Antibody variants against 50S ribosomal protein L33

The target is 50S ribosomal protein L33: MAFADKNPKGVTYYLHTMVVRLKGSGKKQTIYYFARKVGRNALDRVPSGYKVIHSRRTGLPLLKKG

The starting antibody Fv, with each chain numbered sequentially, is: VH: QVQLVQSGAEVKKPGSSVKVSCKASGGTFSFMFIHWVRQAPGQGLEWMGIILIFLGKTYYNQRFKGRVTITADESTSTAYMELSSLRSEDTAVYYCARVSVDTDPKMAIDVWGQGTLVTVSS VL: DIVMTQTPLSLSVTPGQPASISCRSSQSLLSSNGYTFLHWYLQKPGQSPQLLIYEVSNRDSGVPDRFSGSGSGTDFTLKISRVEAEDVGVYYCMQHTYFSPTFGQGTKLEIK

Folding the sequences together gives this model.
Amino acid sequence: MAFADKNPKGVTYYLHTMVVRLKGSGKKQTIYYFARKVGRNALDRVPSGYKVIHSRRTGLPLLKKG
Amino acid sequence: QVQLVQSGAEVKKPGSSVKVSCKASGGTFSFMFIHWVRQAPGQGLEWMGIILIFLGKTYYNQRFKGRVTITADESTSTAYMELSSLRSEDTAVYYCARVSVDTDPKMAIDVWGQGTLVTVSS
Amino acid sequence: DIVMTQTPLSLSVTPGQPASISCRSSQSLLSSNGYTFLHWYLQKPGQSPQLLIYEVSNRDSGVPDRFSGSGSGTDFTLKISRVEAEDVGVYYCMQHTYFSPTFGQGTKLEIK
């Protein structure tokens, strides 16, 4: 179902995506974010070329290329 | 329950700037997406931009061409919209409005501020 | 930008009668990931907008069941099965499947 990440503090977050259309070129940019609840735009896996990292300050998960 | 309380009405001269504040109470501010929407007198709603708080990302309606700056201060749970180089056609009610990413997955604006009237006149 | 076109722009309805408002987008609002972010708002006189219907057909909490939403792709409809006096105001459709988000022009509902 939705990809879940349990952060170092034991809090579970779910991966989501949203598409933004870039003005001028018309290209679509995909953004990724984690949230505490599952929305309709949830993803079931981390996209290729990304890995999960955690904010040192808050523990909030983020995707980073590489 | 979540409320968005905006700063008070302003009267501005052409060429100046205005900065409207939007303070959130209730909910988790970091997990809000905050839209800014304006409504000229007798007109419909016009989207200005959005800030995705914890992502630190901001997107703008290109019709405003760099005149709009949207920021947020997590320590005060307050979002800001600044519109520069004001013109008379910028006279409008300005709304902040939020989407919560950690509530029910509506992905819709479910709370609106009360609106801030900005009048631009010489 | 995706243009949202509402019809009619104005309605005058006898209380107890149905009303129907159409919203058409200039391109499909179904994303490649299968979501459709098309919402309906009501702005009552002198008030901020309020959410009625989210994601095409889901009523927000507290919205009476006489309101219903439907549609797909480019064509969407809001229906009120029996109009009441408190339903007066301006109805807006809004999409944010793609940025920039855009609103329809609004449909003013009045009681005759």

Nothing here is measured in a lab: every structure and every outcome is a computer prediction.

1. Heavy-chain Phe33→His + light-chain Phe37→Leu replaces one ring that grazes target Met18 and Tyr33 and another that rests on target Asn41. Is this variant predicted to hold the target as well as its parent, the best design so far? No, it holds less well and is set aside. With no reliable model of the complex, the cause stays open.

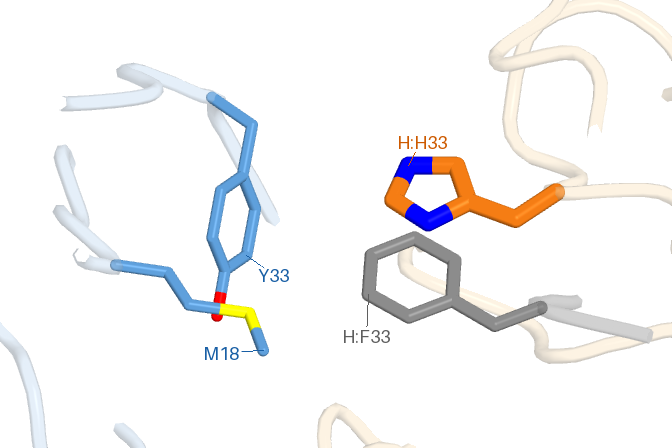
Heavy-chain Phe33→His is shown with the old side chain gray, the new one orange, and target Met18 and Tyr33 blue. Dashes in these pictures mark polar contacts in a single prediction; the discussion ignores those that don't recur across predictions.

2. Heavy-chain Val101→Ile + light-chain Tyr35→Glu changes a valine lying against target Tyr33 and a tyrosine that meets target Asn41 and hydrogen-bonds to the Val19 backbone. How does predicted binding compare with the parent's? It is worse, so the parent stays. The variant cannot be placed reliably, and either the extra bulk or the new charge could be responsible.

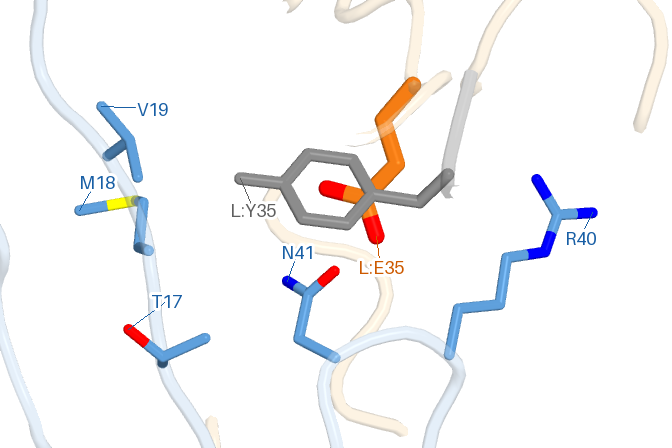
Light-chain Tyr35→Glu is shown with target Val19, Arg40 and Asn41.

3. Heavy-chain Met107→Gly + light-chain Phe99→Leu removes a side chain that brushes target Tyr33 and Asn41 and shrinks one that sits on target Met18 and Val20. Is the variant a stronger binder in the prediction? No, it is weaker and is dropped. No dependable structure emerges. Glycine may loosen the heavy-chain CDR3 loop, but the pair does not isolate that effect.

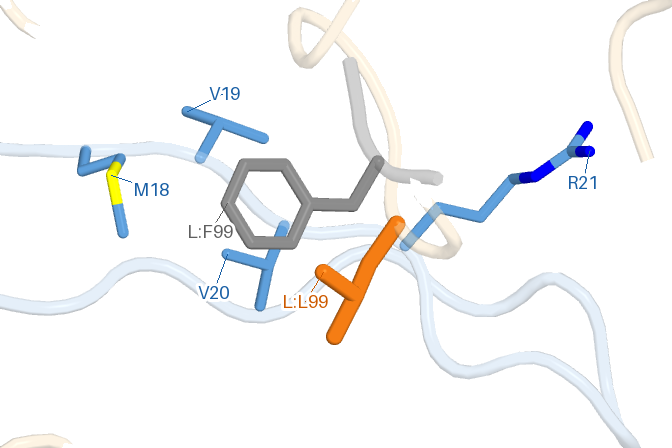
Light-chain Phe99→Leu is shown with target Met18 and Val20.

4. Heavy-chain Leu55→Phe enlarges a CDR2 residue that only just reaches target Tyr32. Does this favour or disfavour modelled binding? It disfavours it, and leucine stays. The new contacts are uncertain, though a rigid ring may fit this spot less easily than leucine.

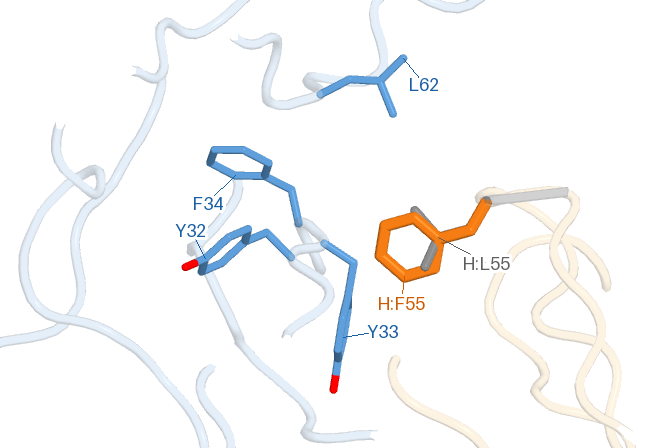
Heavy-chain Leu55→Phe is laid onto the parent's pose beside target Tyr32, Tyr33 and Phe34.

5. Heavy-chain Phe54→Tyr + light-chain Tyr35→Lys alters a ring grazing target Tyr33 and the tyrosine that contacts target Val19 and Asn41. Is the variant expected to hold on as well as before? Yes, about as well, and the parent is retained. Heavy-chain Tyr54 lies against target Tyr33, Leu60 and Leu62 and hydrogen-bonds to the Phe34 backbone, while light-chain Lys35 bonds to the target Arg40 backbone. Contacts lost at target Met18, Val19 and Val20 may offset these gains.

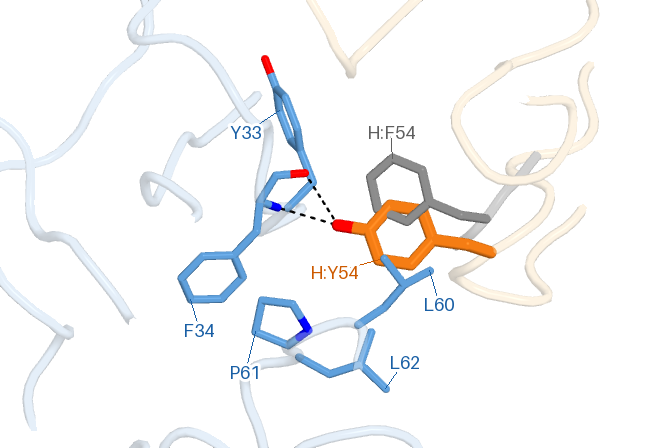
Heavy-chain Phe54→Tyr is shown with target Tyr33, Phe34, Leu60 and Leu62.

6. Heavy-chain Phe31→Leu + Pro105→Asn replaces a ring resting on target Tyr13 and Leu60 and a proline against target Gly39. How does computed binding compare with the parent's? It is comparable, and neither substitution is kept. Heavy-chain Leu31 retains target Leu60 but loses Tyr13, while heavy-chain Asn105 hydrogen-bonds to target His16, Tyr33 and the Lys37 backbone. The polar gains plausibly balance the lost packing.

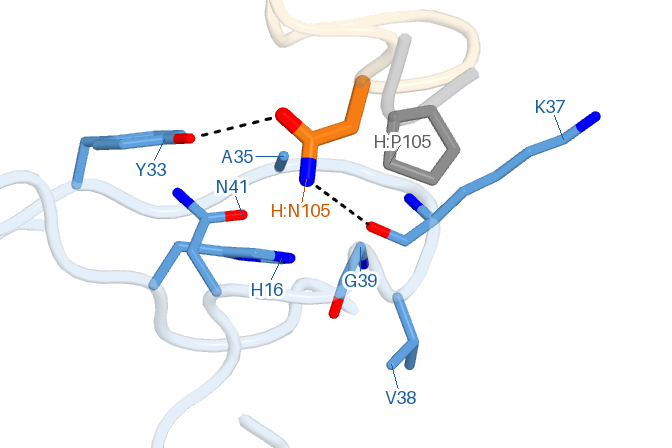
Heavy-chain Pro105→Asn is shown near target His16, Tyr33 and Lys37, with the parent laid onto the new pose.

7. Heavy-chain Phe54→Met swaps the ring that skims target Tyr33 for a flexible nonpolar chain. Is this a stronger predicted binder? Yes, and it becomes the parent. Met54 settles against target Leu60, perhaps because it bends where a ring cannot. Elsewhere, heavy-chain Asp102 gains a salt bridge to target Arg36 and heavy-chain Tyr59 reaches target Gln29, although light-chain Tyr35 loses its bond to target Val19.

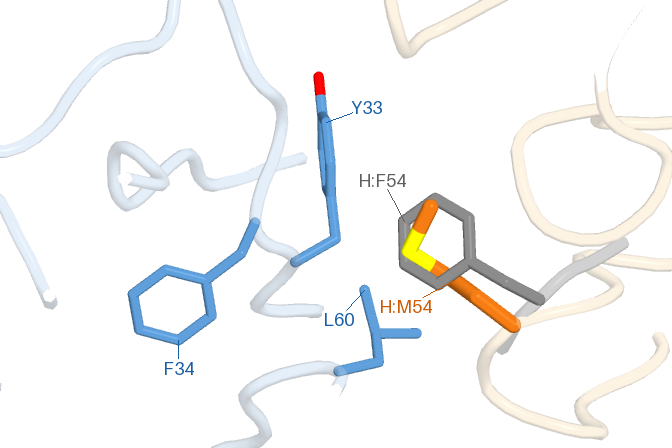
Heavy-chain Phe54→Met is shown with target Tyr33, Phe34 and Leu60.

8. Heavy-chain Val101→Thr + light-chain Phe99→Ile changes the valine on target Tyr33 and the ring on target Met18 and Val20. Does the pair favour or disfavour predicted binding? Neither, it seems, so the parent stands. Both new residues keep those contacts, probably because threonine resembles valine in shape and isoleucine still supplies a nonpolar surface.

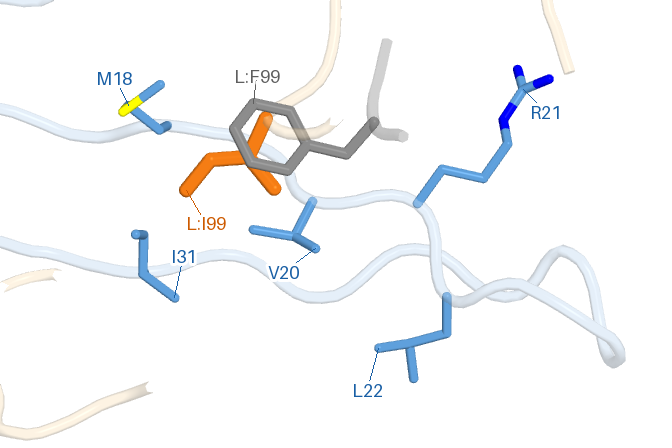
Light-chain Phe99→Ile is shown with target Met18, Val20 and Ile31.

9. Heavy-chain Leu55→Asn + Asp102→Gln replaces a leucine now lying on target Tyr33 and the aspartate that holds target Arg36 through a salt bridge and a backbone hydrogen bond. Does the modelled variant hold on as well as before? No, it holds far less well and is discarded. It has no trustworthy pose, but giving up a nonpolar contact and a charge pair together is a likely cause.

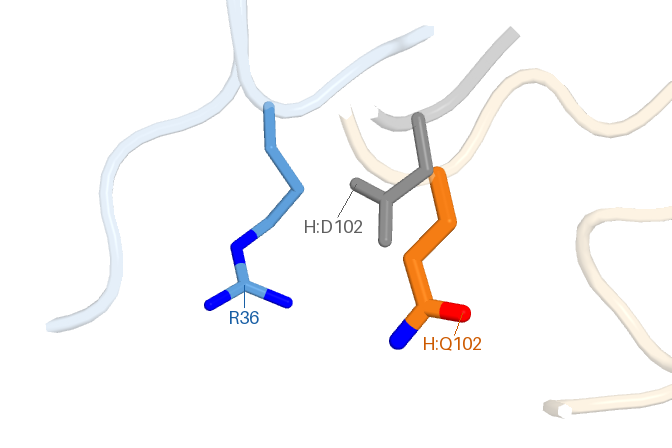
Heavy-chain Asp102→Gln is shown with target Arg36.

10. Heavy-chain Leu52→Tyr + light-chain Glu55→Arg changes a leucine against target Ile31 and a glutamate salt-bridged to target Arg40. How does predicted binding compare with the parent's? It is far worse, and the parent remains. The complex cannot be modelled with confidence. An arginine facing target Arg40 should be repelled, and the tyrosine may add crowding.

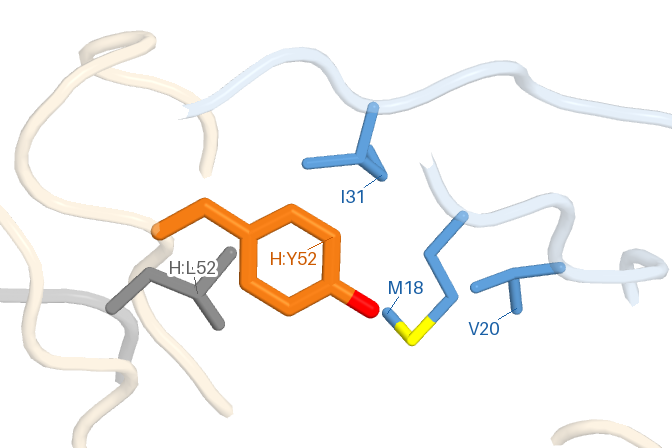
Heavy-chain Leu52→Tyr is shown with target Met18, Val20 and Ile31.

11. Light-chain Asn33→Leu + Phe99→Lys alters an asparagine at the edge of target Asn41 and the ring covering target Met18 and Val20. Is the variant expected to be a stronger binder? No, it is much weaker and is rejected. No reliable contacts can be read, but burying lysine's charge against a nonpolar patch is probably costly.

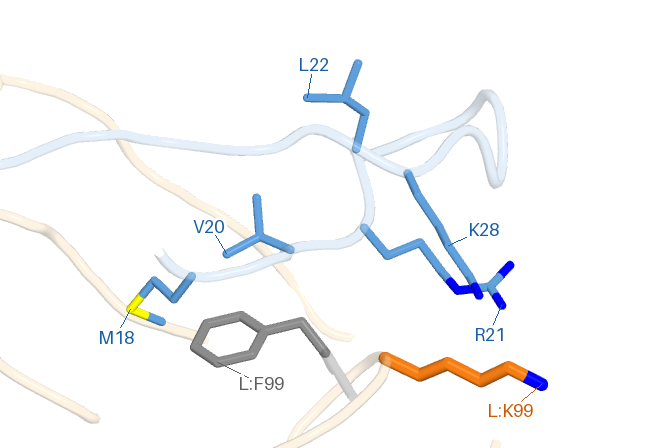
Light-chain Phe99→Lys is shown with target Met18, Val20 and Arg21.

12. Heavy-chain Met54→Phe + Leu55→Asn changes neighbours that touch target Leu60 and Tyr33, respectively. Does this favour or disfavour computed binding? It disfavours it, so the parent stays. Phe54 meets target Tyr33 and Leu62, while Asn55 finds no lasting partner. The result fits the preference for methionine in step 7. The steeper fall in step 9, which shares Asn55, hints that heavy-chain Asp102 matters.

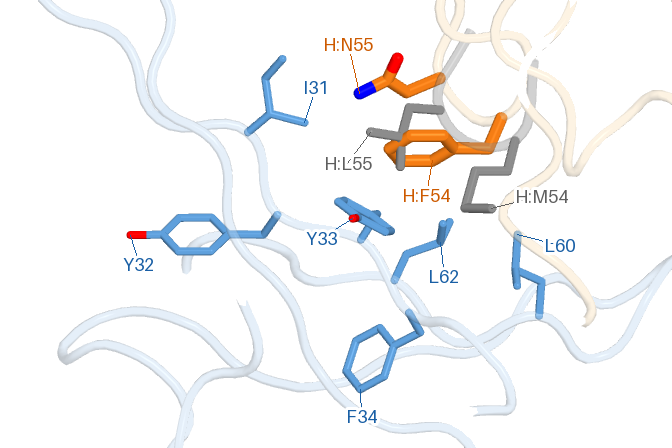
Heavy-chain Met54→Phe + Leu55→Asn is shown with target Tyr33, Leu60 and Leu62.

13. Light-chain Thr97→Leu + Phe99→Leu replaces a threonine that brushes target Val19 and the ring on target Met18 and Val20. Is the variant predicted to hold on as well as before? Yes, and even better, making it the new parent. The leucines keep much the same contacts, so these alone do not explain the gain. A shift in fit may contribute: the heavy chain gains contacts at target Met18, Lys23 and Ala35 and loses others at Gln29 and Ile31.

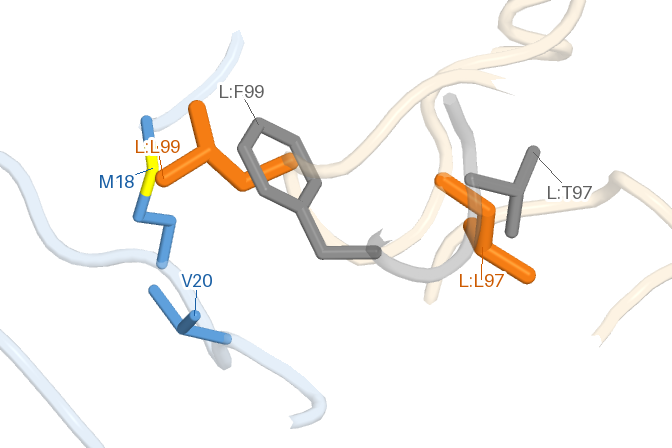
Light-chain Thr97→Leu + Phe99→Leu is shown near target Met18 and Val20, with the parent laid onto the new pose.

14. Light-chain Asn33→Phe + Tyr98→Asp changes an asparagine now bonded to the target Arg40 backbone and a tyrosine lying along target Val19, Arg21 and Lys28. How does modelled binding compare with the parent's? It is worse, and the pair is dropped. Light-chain Phe33 touches target Thr17, Arg40 and Asn41, and Asp98 forms a salt bridge with target Arg21. These contacts apparently fail to repay the lost hydrogen bonding and tyrosine packing.

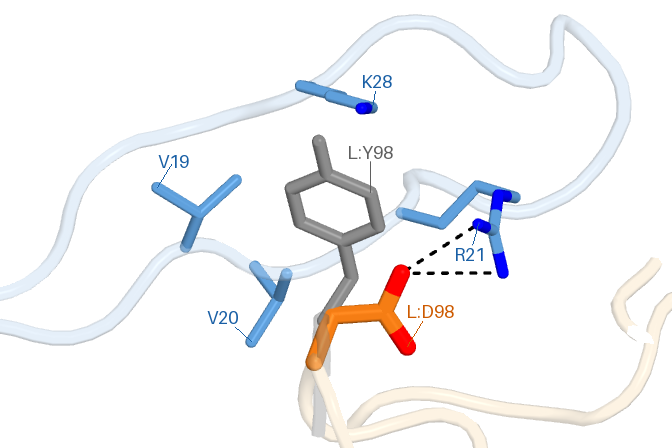
Light-chain Tyr98→Asp is shown with target Val19, Arg21 and Lys28.

15. Heavy-chain Leu52→Ile moves the branch of a side chain that now only grazes target Ile31. Is this a stronger binder in the prediction? No, it is equivalent, and leucine stays. Isoleucine makes the same marginal contact, which may be why the exchange matters little.

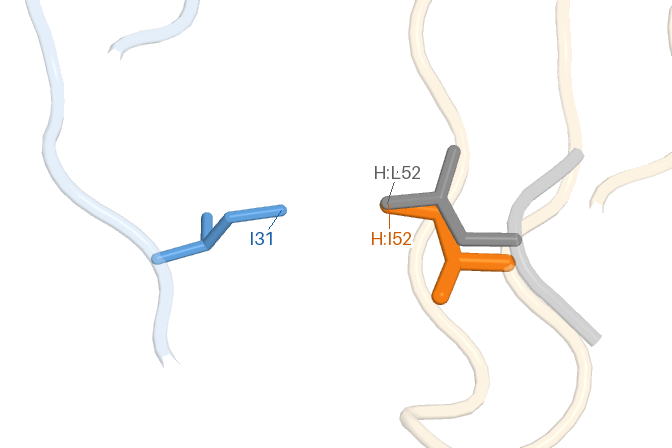
Heavy-chain Leu52→Ile is shown with target Ile31.

16. Light-chain Asn33→Gln + Leu99→Tyr enlarges both the residue bonded to the target Arg40 backbone and the one on target Met18 and Val20. Does this favour or disfavour predicted binding? It disfavours it, leaving the parent in place. Gln33 rests on target Asn41 and bonds to the Ala42 backbone instead. Tyr99 keeps target Met18 and bonds to Asn41 but leaves Val20. The new polar contacts may be worth less than the contacts given up.

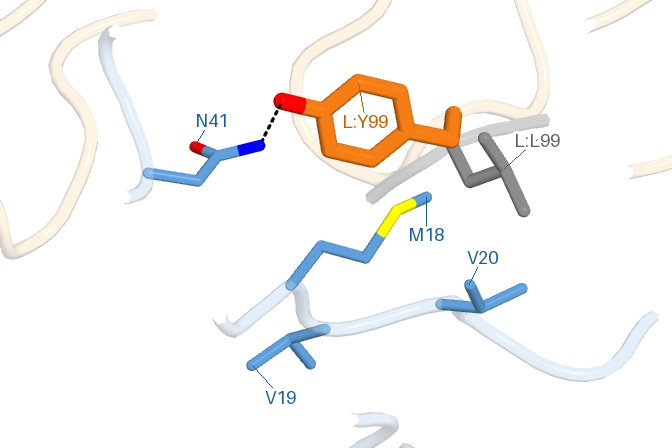
Light-chain Leu99→Tyr is shown with target Met18, Val20 and Asn41.

17. Heavy-chain Thr28→Asp + light-chain Tyr98→Glu replaces a threonine hydrogen-bonded to target Arg36 and the tyrosine along target Val19, Arg21 and Lys28. Is the variant expected to hold on as well as before? Yes, and even better, so both substitutions are kept. Asp28 forms a salt bridge with target Arg36, and Glu98 both rests against and pairs with target Arg21. Charge matching is the likely reason. Glutamate's reach may suit position 98 better than aspartate's, though neither is tested alone.

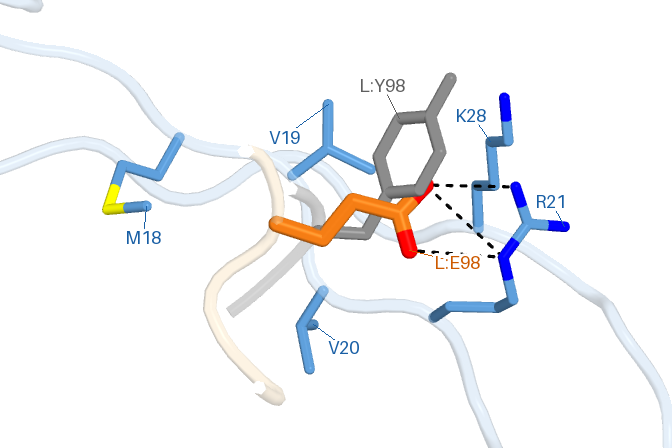
Light-chain Tyr98→Glu is shown with target Val19, Arg21 and Lys28.

The best design overall carries heavy-chain Thr28→Asp + Phe54→Met and light-chain Thr97→Leu + Tyr98→Glu + Phe99→Leu. It is predicted to bind far better than the start, with moderate confidence in the modelled interface.

Its sequence is: VH: QVQLVQSGAEVKKPGSSVKVSCKASGGDFSFMFIHWVRQAPGQGLEWMGIILIMLGKTYYNQRFKGRVTITADESTSTAYMELSSLRSEDTAVYYCARVSVDTDPKMAIDVWGQGTLVTVSS VL: DIVMTQTPLSLSVTPGQPASISCRSSQSLLSSNGYTFLHWYLQKPGQSPQLLIYEVSNRDSGVPDRFSGSGSGTDFTLKISRVEAEDVGVYYCMQHLELSPTFGQGTKLEIK

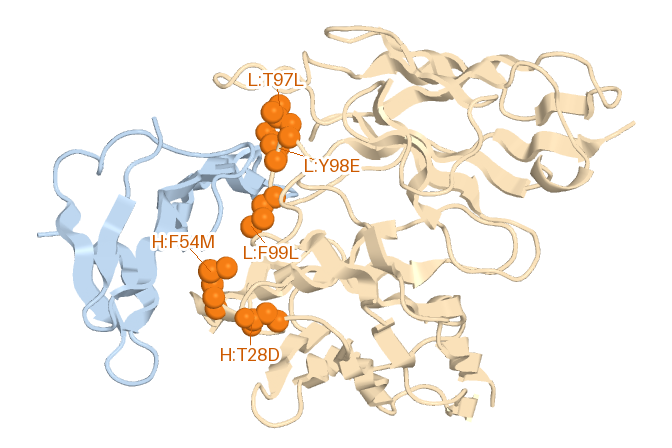
The whole final complex has the target in pale blue, the binder in pale orange and the side chains that differ from the start as orange spheres.

What does this target want from a binder? The predictions favour acidic side chains opposite its arginines: heavy-chain Asp28 and Asp102 at target Arg36, light-chain Glu55 at target Arg40, and light-chain Glu98 at target Arg21. They also favour keeping the short amide of light-chain Asn33, which bonds to the target backbone at Arg40 and Ala42.

The target's strands appear to call for nonpolar partners. Heavy-chain Phe31, Met54 and Val101 together cover target Tyr13, Tyr33 and Leu60, and the flexible Met54 is the only gain traced to a single substitution. Light-chain position 99 faces target Met18 and Val20, where leucine, isoleucine and phenylalanine all make contact.

The predictions disfavour phenylalanine at heavy-chain position 55. The largest predicted losses come in variants that neutralise heavy-chain Asp102, reverse the charge of light-chain Glu55 or put lysine at light-chain position 99. Each of those carries a second substitution, so the case for avoiding them remains an inference.